How does a binder grip a few exposed hydrophobic side chains when they sit among charged, mostly acidic neighbors? Covering nonpolar surface is favorable, but stripping water from a charge is costly unless it finds a partner. That is the problem at this largely helical site on a gamma-glutamylcyclotransferase AIG2-like domain-containing protein from Bdelloidea.

Target sequence: MSSNIENSTDVQLLATYGTLRDDDNSGAPWTHNFIKDISGATSGTVAGYQLFDNASLNYPFAVFTGNPKDTIVVRLLSWQSKEEFQKKIHEGDILEGDEYERKVVDVLTENKTKLAYIYVSKSKSLDGDWKIIPSGDWLRRNPK

Starting minibinder, 88 residues: MTKYEKFIKYLEENGFYLVIISLSDDKDVRMKAYTLAEEYFEENGDKPITTEIEFLEALLEKVKNSEEDNEEVEEAIEERLEELRAEQ

Backbone model:
Amino acid sequence: MSSNIENSTDVQLLATYGTLRDDDNSGAPWTHNFIKDISGATSGTVAGYQLFDNASLNYPFAVFTGNPKDTIVVRLLSWQSKEEFQKKIHEGDILEGDEYERKVVDVLTENKTKLAYIYVSKSKSLDGDWKIIPSGDWLRRNPK
Amino acid sequence: MTKYEKFIKYLEENGFYLVIISLSDDKDVRMKAYTLAEEYFEENGDKPITTEIEFLEALLEKVKNSEEDNEEVEEAIEERLEELRAEQ
């Protein structure tokens, strides 16, 4: 598992864009316990990714495109200590399983760029019933 | 080393981290199995099991003795045990 996942001792933030967002509205059963001990949450964006939805699965994938015009909306989650953060990353790795890889990305916040882990698709493309979320924002996946 | 660091080392050294990840495609099932493994290690960390079959058997016993209804976790463990026993 960890051989395909970036590890950096300087990173203590997790960029979440789907069911692990502190403001997720999908009803995913794992979210409450994952986020209950966060010490902070800040909005930001990550460039170079598109966000996809599959209504059958009710959770998204972020797919790398490399195009700086492709952005996704994230919530940057923090925990009180490095030890607690590491515990949450281990839990996240279990939760996300083999479908995702953990990478380090730059997150643009209001006035600053911050480094964070993010769980993204291992593949550059998705087969089947995946549809782009044009806004890049999980909360706006179902436009009126 | 902290208790948590010992637990992670235990899982990694025995390949049990991957056992838990491979147990199910269901995220909730994987998280519940991970919790059972942590509880097992808290109780047995002085002399923990080091084989996959015995590890899964210990988790199965814990889930069966749980007050919560975790039928999906129980089924996933039983199916994996059946596969492993058939390979022996």

All structures and binding changes here are computed, not measured in the lab. Each step mutates the running best and is compared with it.

## Step 1: Ile20Val + Arg30Asp

Binder Ile20, in helix 2, rests against target Ile94, while Arg30, in helix 3, hydrogen-bonds to the backbone of target Ile94 and Leu95. Seemingly, the variant's predicted affinity is far lower than that of the running best. No reliable pose emerges. Aspartate cannot donate arginine's hydrogen bonds, and valine has less reach, so either mutation could be responsible.

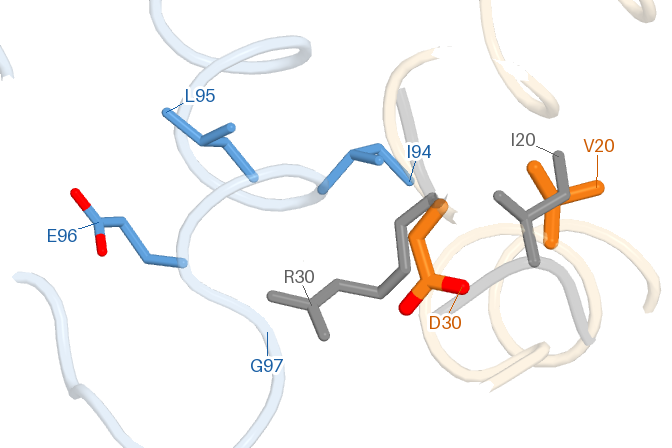
Ile20Val + Arg30Asp overlaid on the earlier pose, with old side chains gray, new ones orange, and target Ile94, Leu95, Glu96 and Gly97 blue. In every panel, a dashed line is a polar contact in that particular model; the discussion ignores those that don't recur across predictions.

## Step 2: Asp28Leu + Tyr34Arg

In binder helix 3, Asp28 grazes target Pro29 and Trp30, and Tyr34 lies against target Ile94. Modeling suggests that the binder loses affinity. Its placement becomes uncertain. Losing the ring beside Ile94 may matter, but the two effects cannot be separated here.

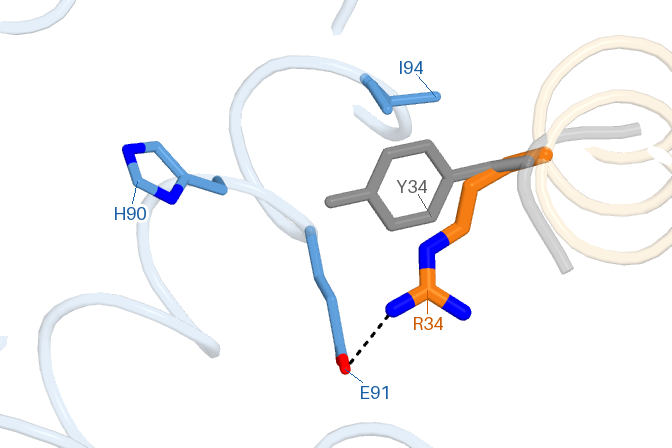
Tyr34Arg with target His90, Glu91 and Ile94.

## Step 3: Tyr4Arg

Tyr4, in binder helix 1, leans on target Lys87 and His90. The predicted consequence is greatly weakened binding. There is no dependable structure to inspect, but arginine plausibly sacrifices ring packing while bringing positive charge near Lys87.

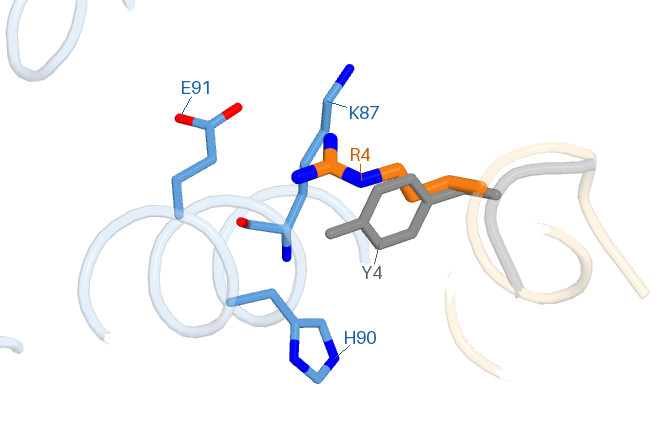
Tyr4Arg overlaid on the earlier pose, with target Lys87, His90 and Glu91.

## Step 4: Tyr17Glu

Binder Tyr17, in helix 2, touches target Met1, Asp93 and Ile94 and hydrogen-bonds to the His90 backbone. In the model, the variant looks like neither a better nor a worse binder, and it is not kept. Glu17 retains only the Ile94 contact. Gains elsewhere may compensate: binder Thr2 and Asp28 meet target Glu83 and Pro29, respectively, and binder Glu38 forms a salt bridge with target Lys87.

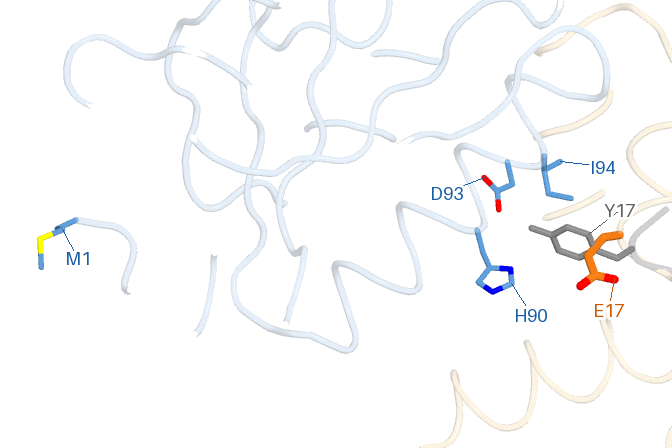
Tyr17Glu with target Met1, His90, Asp93 and Ile94.

## Step 5: Met31Ile

Met31, in binder helix 3, sits against target Glu91, Ile94 and Leu95. The variant's computed affinity appears higher, making it the running best. Ile31 keeps the same partners, and binder Asp28 settles onto target Pro29 and Trp30. The stiffer, branched side chain may cover this patch with less loss of flexibility.

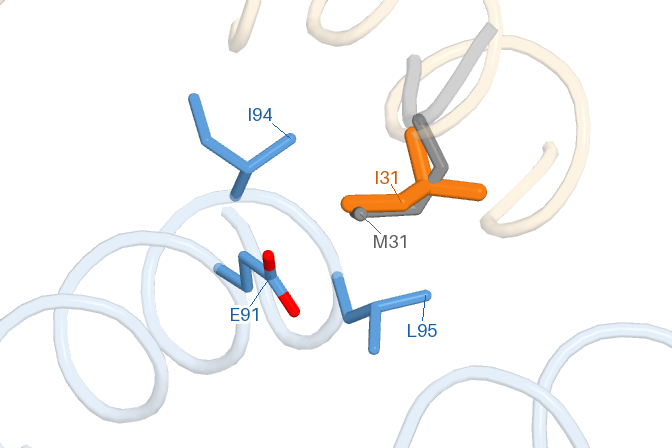
Met31Ile with target Glu91, Ile94 and Leu95.

## Step 6: Lys27Leu + Asp28Leu

Binder Lys27, in helix 3, lies along target Trp30, Tyr59 and Leu95, with a salt bridge to Glu96 and a hydrogen bond to Tyr100. Its neighbor Asp28 contacts target Pro29 and Trp30. Modeling suggests a large loss of affinity, and yields no trustworthy pose. Leucine cannot replace lysine's charged tip, a likely cost, although Asp28Leu may contribute.

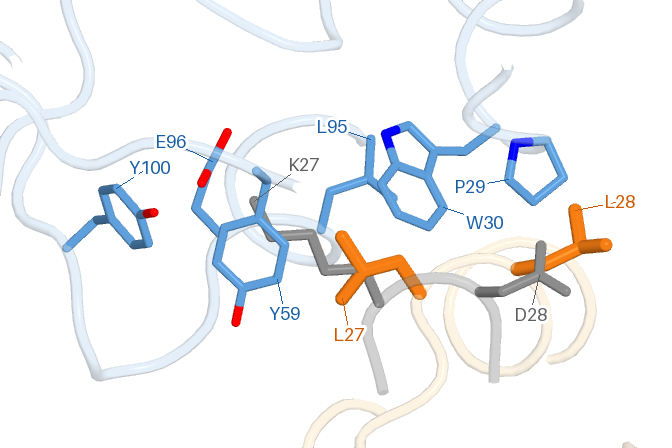
Lys27Leu + Asp28Leu with target Pro29, Trp30, Tyr59, Leu95, Glu96 and Tyr100.

## Step 7: Leu18Glu + Ile21Leu

In binder helix 2, Leu18 has no lasting target contact, while Ile21 touches target Ile94 and Gly97. The predicted consequence is strengthened binding, and both mutations are carried forward. Glu18 finds no steady partner, Leu21 touches only Ile94, and binder Glu38 now lies near the like-charged target Glu91. These contacts do not explain the gain.

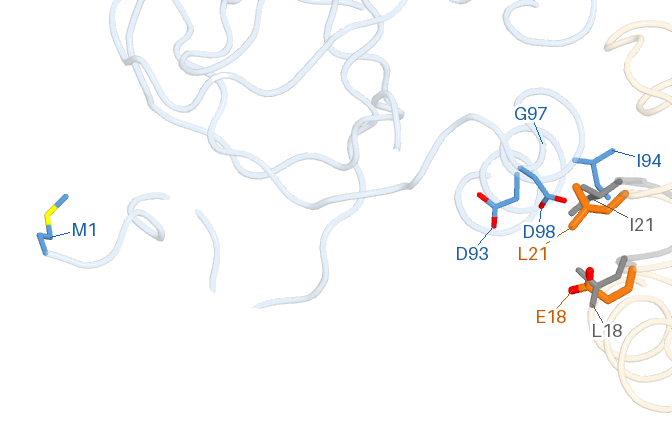
Leu18Glu + Ile21Leu with target Met1, Asp93, Ile94, Gly97 and Asp98.

## Step 8: Tyr4Gln

Binder Tyr4 still rests on target Lys87 and His90. The modeled variant looks like a worse binder than the running best. Gln4 reaches Lys87 but not His90. Since glutamine is neutral, the loss points to a role for the ring itself.

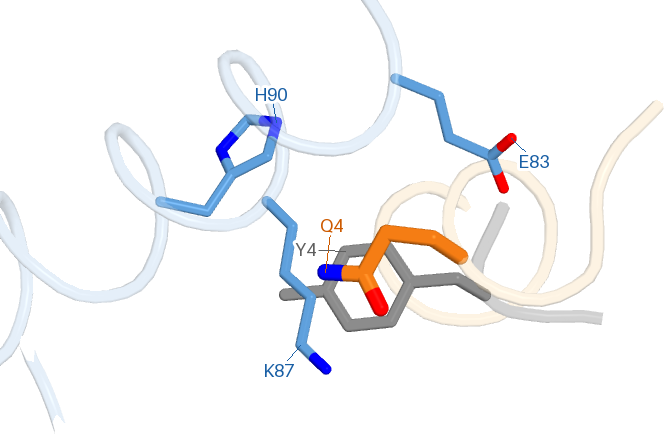
Tyr4Gln with target Glu83, Lys87 and His90.

## Step 9: Ser22Asn + Glu38Val

Binder Ser22, in helix 2, has no consistent partner. Glu38, in helix 3, pairs with target Lys87, close to target Glu91. Predicted affinity is seemingly lower. Asn22 brushes target Asp98, Val38 makes no stable contact, and binder Tyr4 gains a hydrogen bond to target His90. The lost salt bridge may outweigh any relief of repulsion, though neither mutation is tested alone.

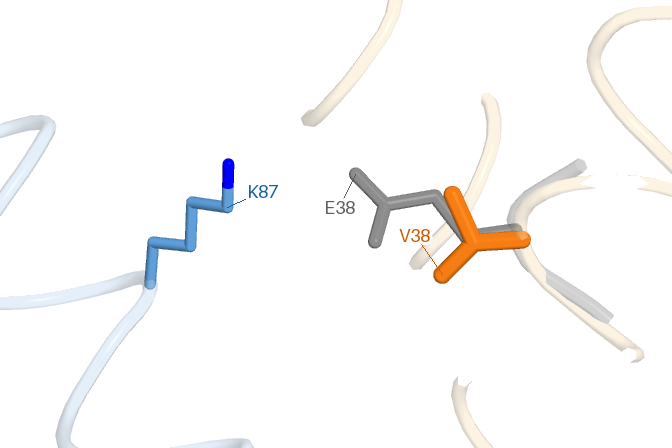
Glu38Val with target Lys87.

## Step 10: Tyr17Lys

Binder Tyr17 now touches target Ile94 and hydrogen-bonds to the His90 backbone. Modeling suggests that the binder gains affinity, so this becomes the running best. Lys17 keeps the Ile94 contact and forms a salt bridge with target Asp93, while binder Ile31 regains its packing against Ile94. Charge pairing probably explains why lysine helps where glutamate made no difference.

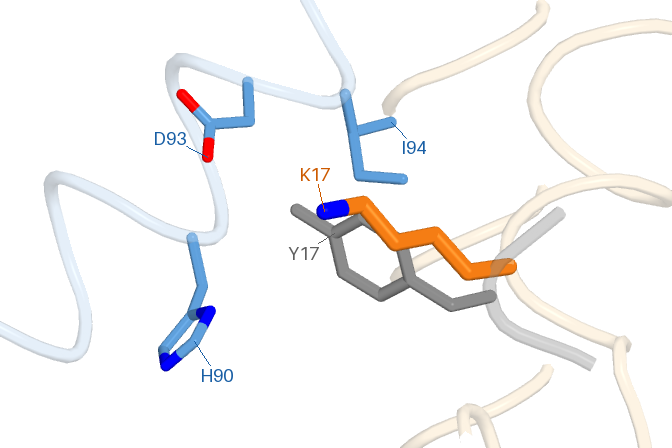
Tyr17Lys with target His90, Asp93 and Ile94.

## Step 11: Tyr4Glu + Ile20Val

Binder Tyr4 covers target Lys87 and His90, and binder Ile20 meets target Ile94. The computed consequence is much weaker binding. Glu4 holds only Lys87, while Val20 still reaches Ile94. Binder Lys17 and Ile31 lose Ile94, and binder Lys27 loses its bond to target Tyr100. The interface seems to loosen broadly, with neither mutation isolated as the cause.

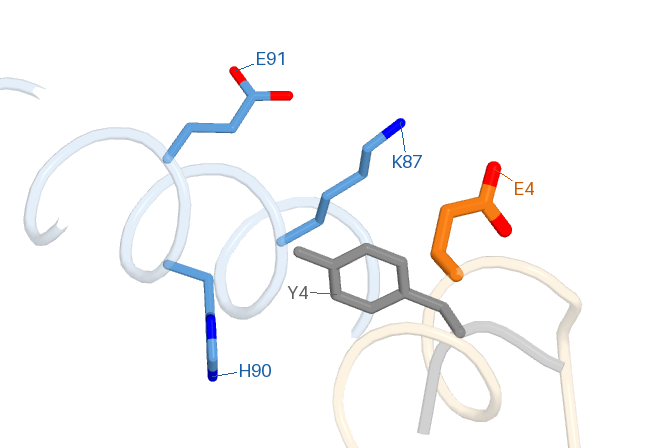
Tyr4Glu with target Lys87, His90 and Glu91.

## Step 12: Tyr34Arg

Binder Tyr34, now against target Glu91 and Ile94, is mutated alone this time. In the prediction, the variant looks like a far worse binder, with no well-defined placement. Arginine could in principle pair with Glu91, but the ring's flat packing surface apparently matters more.

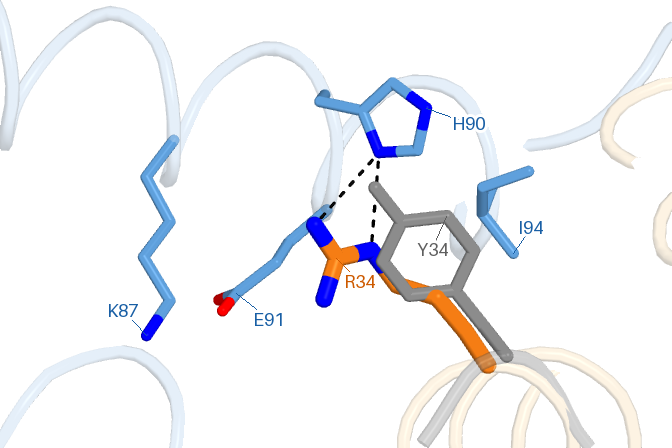
Tyr34Arg with target Lys87, His90, Glu91 and Ile94.

## Step 13: Ile31Glu

Binder Ile31 nestles among target Glu91, Ile94 and Leu95. The variant's modeled affinity appears far lower. Glu31 abandons these partners and hydrogen-bonds to target Asn33. Burying a carboxylate on nonpolar surface, beside another glutamate, is probably too costly.

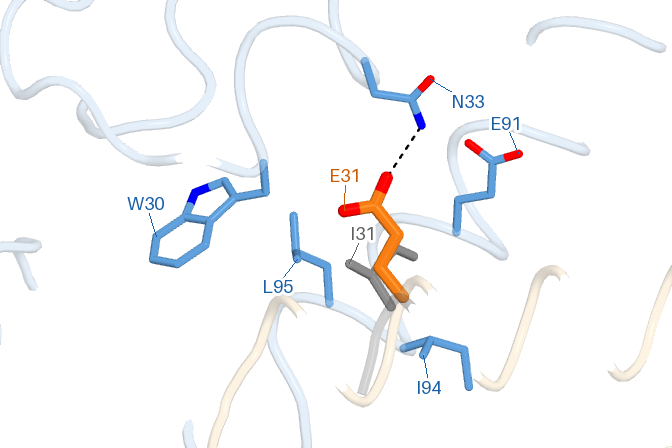
Ile31Glu with target Trp30, Asn33, Glu91, Ile94 and Leu95.

## Step 14: Lys27Leu + Arg30Trp

Binder Lys27 spans target Trp30, Tyr59 and Leu95 and bonds to Glu96 and Tyr100. Binder Arg30 holds the target backbone at Ile94 and Leu95. Modeling suggests a steep drop in affinity, leaving no credible pose. Hydrophobic bulk presumably cannot replace these polar links, though each mutation's share is unknown.

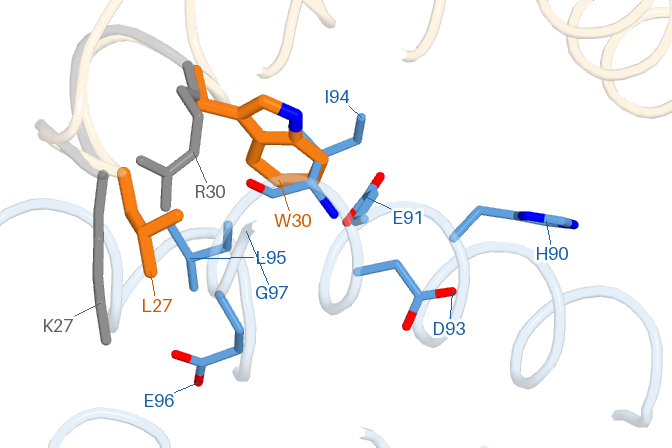
Lys27Leu + Arg30Trp overlaid on the earlier pose, with target residues including Ile94, Leu95 and Glu96.

## Step 15: Leu21Trp

Binder Leu21 touches target Ile94. The expected consequence is weakened binding. Trp21 contacts target Ile94, Gly97 and Asp98 and hydrogen-bonds to the Asp93 and Ile94 backbone, while binder Arg30 gains a salt bridge with target Glu99. However, binder Ile20 and Arg30 lose their hold on Ile94, and binder Lys27 its bond to target Tyr100. The large ring may win its contacts by displacing more useful ones.

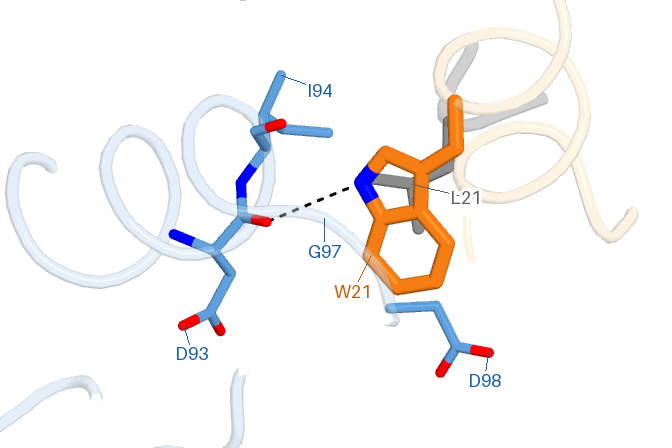
Leu21Trp with target Asp93, Ile94, Gly97 and Asp98.

## Step 16: Asp28Ile

Binder Asp28 lies against target Pro29 and Trp30. As modeled, the variant looks like a worse binder than the running best. Ile28 keeps both contacts, but binder Lys27 loses its hydrogen bond to target Tyr100. Aspartate may help position the neighboring lysine.

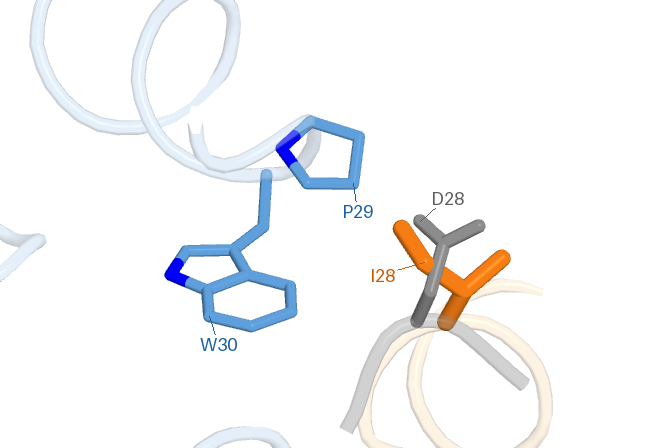
Asp28Ile with target Pro29 and Trp30.

## What the predictions favor

The best design carries Tyr17Lys + Leu18Glu + Ile21Leu + Met31Ile. It is predicted to bind far better than the start, with a confidently modeled interface.

Final sequence: MTKYEKFIKYLEENGFKEVILSLSDDKDVRIKAYTLAEEYFEENGDKPITTEIEFLEALLEKVKNSEEDNEEVEEAIEERLEELRAEQ

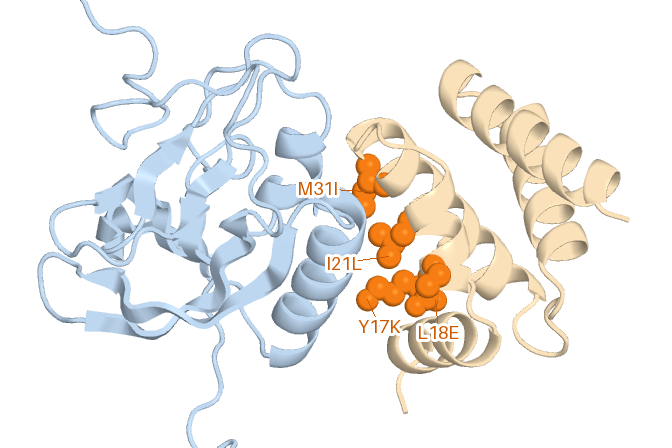
The final complex, with the target pale blue, the binder pale orange and the mutated side chains as orange spheres.

The predictions favor surrounding target Ile94 with well-fitted nonpolar surface: aliphatic side chains at binder positions 20, 21 and 31, and a ring at 34. In helix 1, Tyr4 and Ile8 cover target His90, and tyrosine outperforms the replacements tried at position 4.

Around this center, they favor long polar side chains with specific target partners: Lys17 with Asp93, Lys27 with Glu96 and Tyr100, Arg30 with the Ile94 and Leu95 backbone, and Glu38 with Lys87. Support for positions 20, 27, 30 and 38 is less direct, since each changes only alongside another mutation.

They disfavor a negative charge at binder position 31, loss of the rings at 4 or 34, tryptophan's bulk at 21, and hydrophobic replacements along the charged rim, including at Asp28.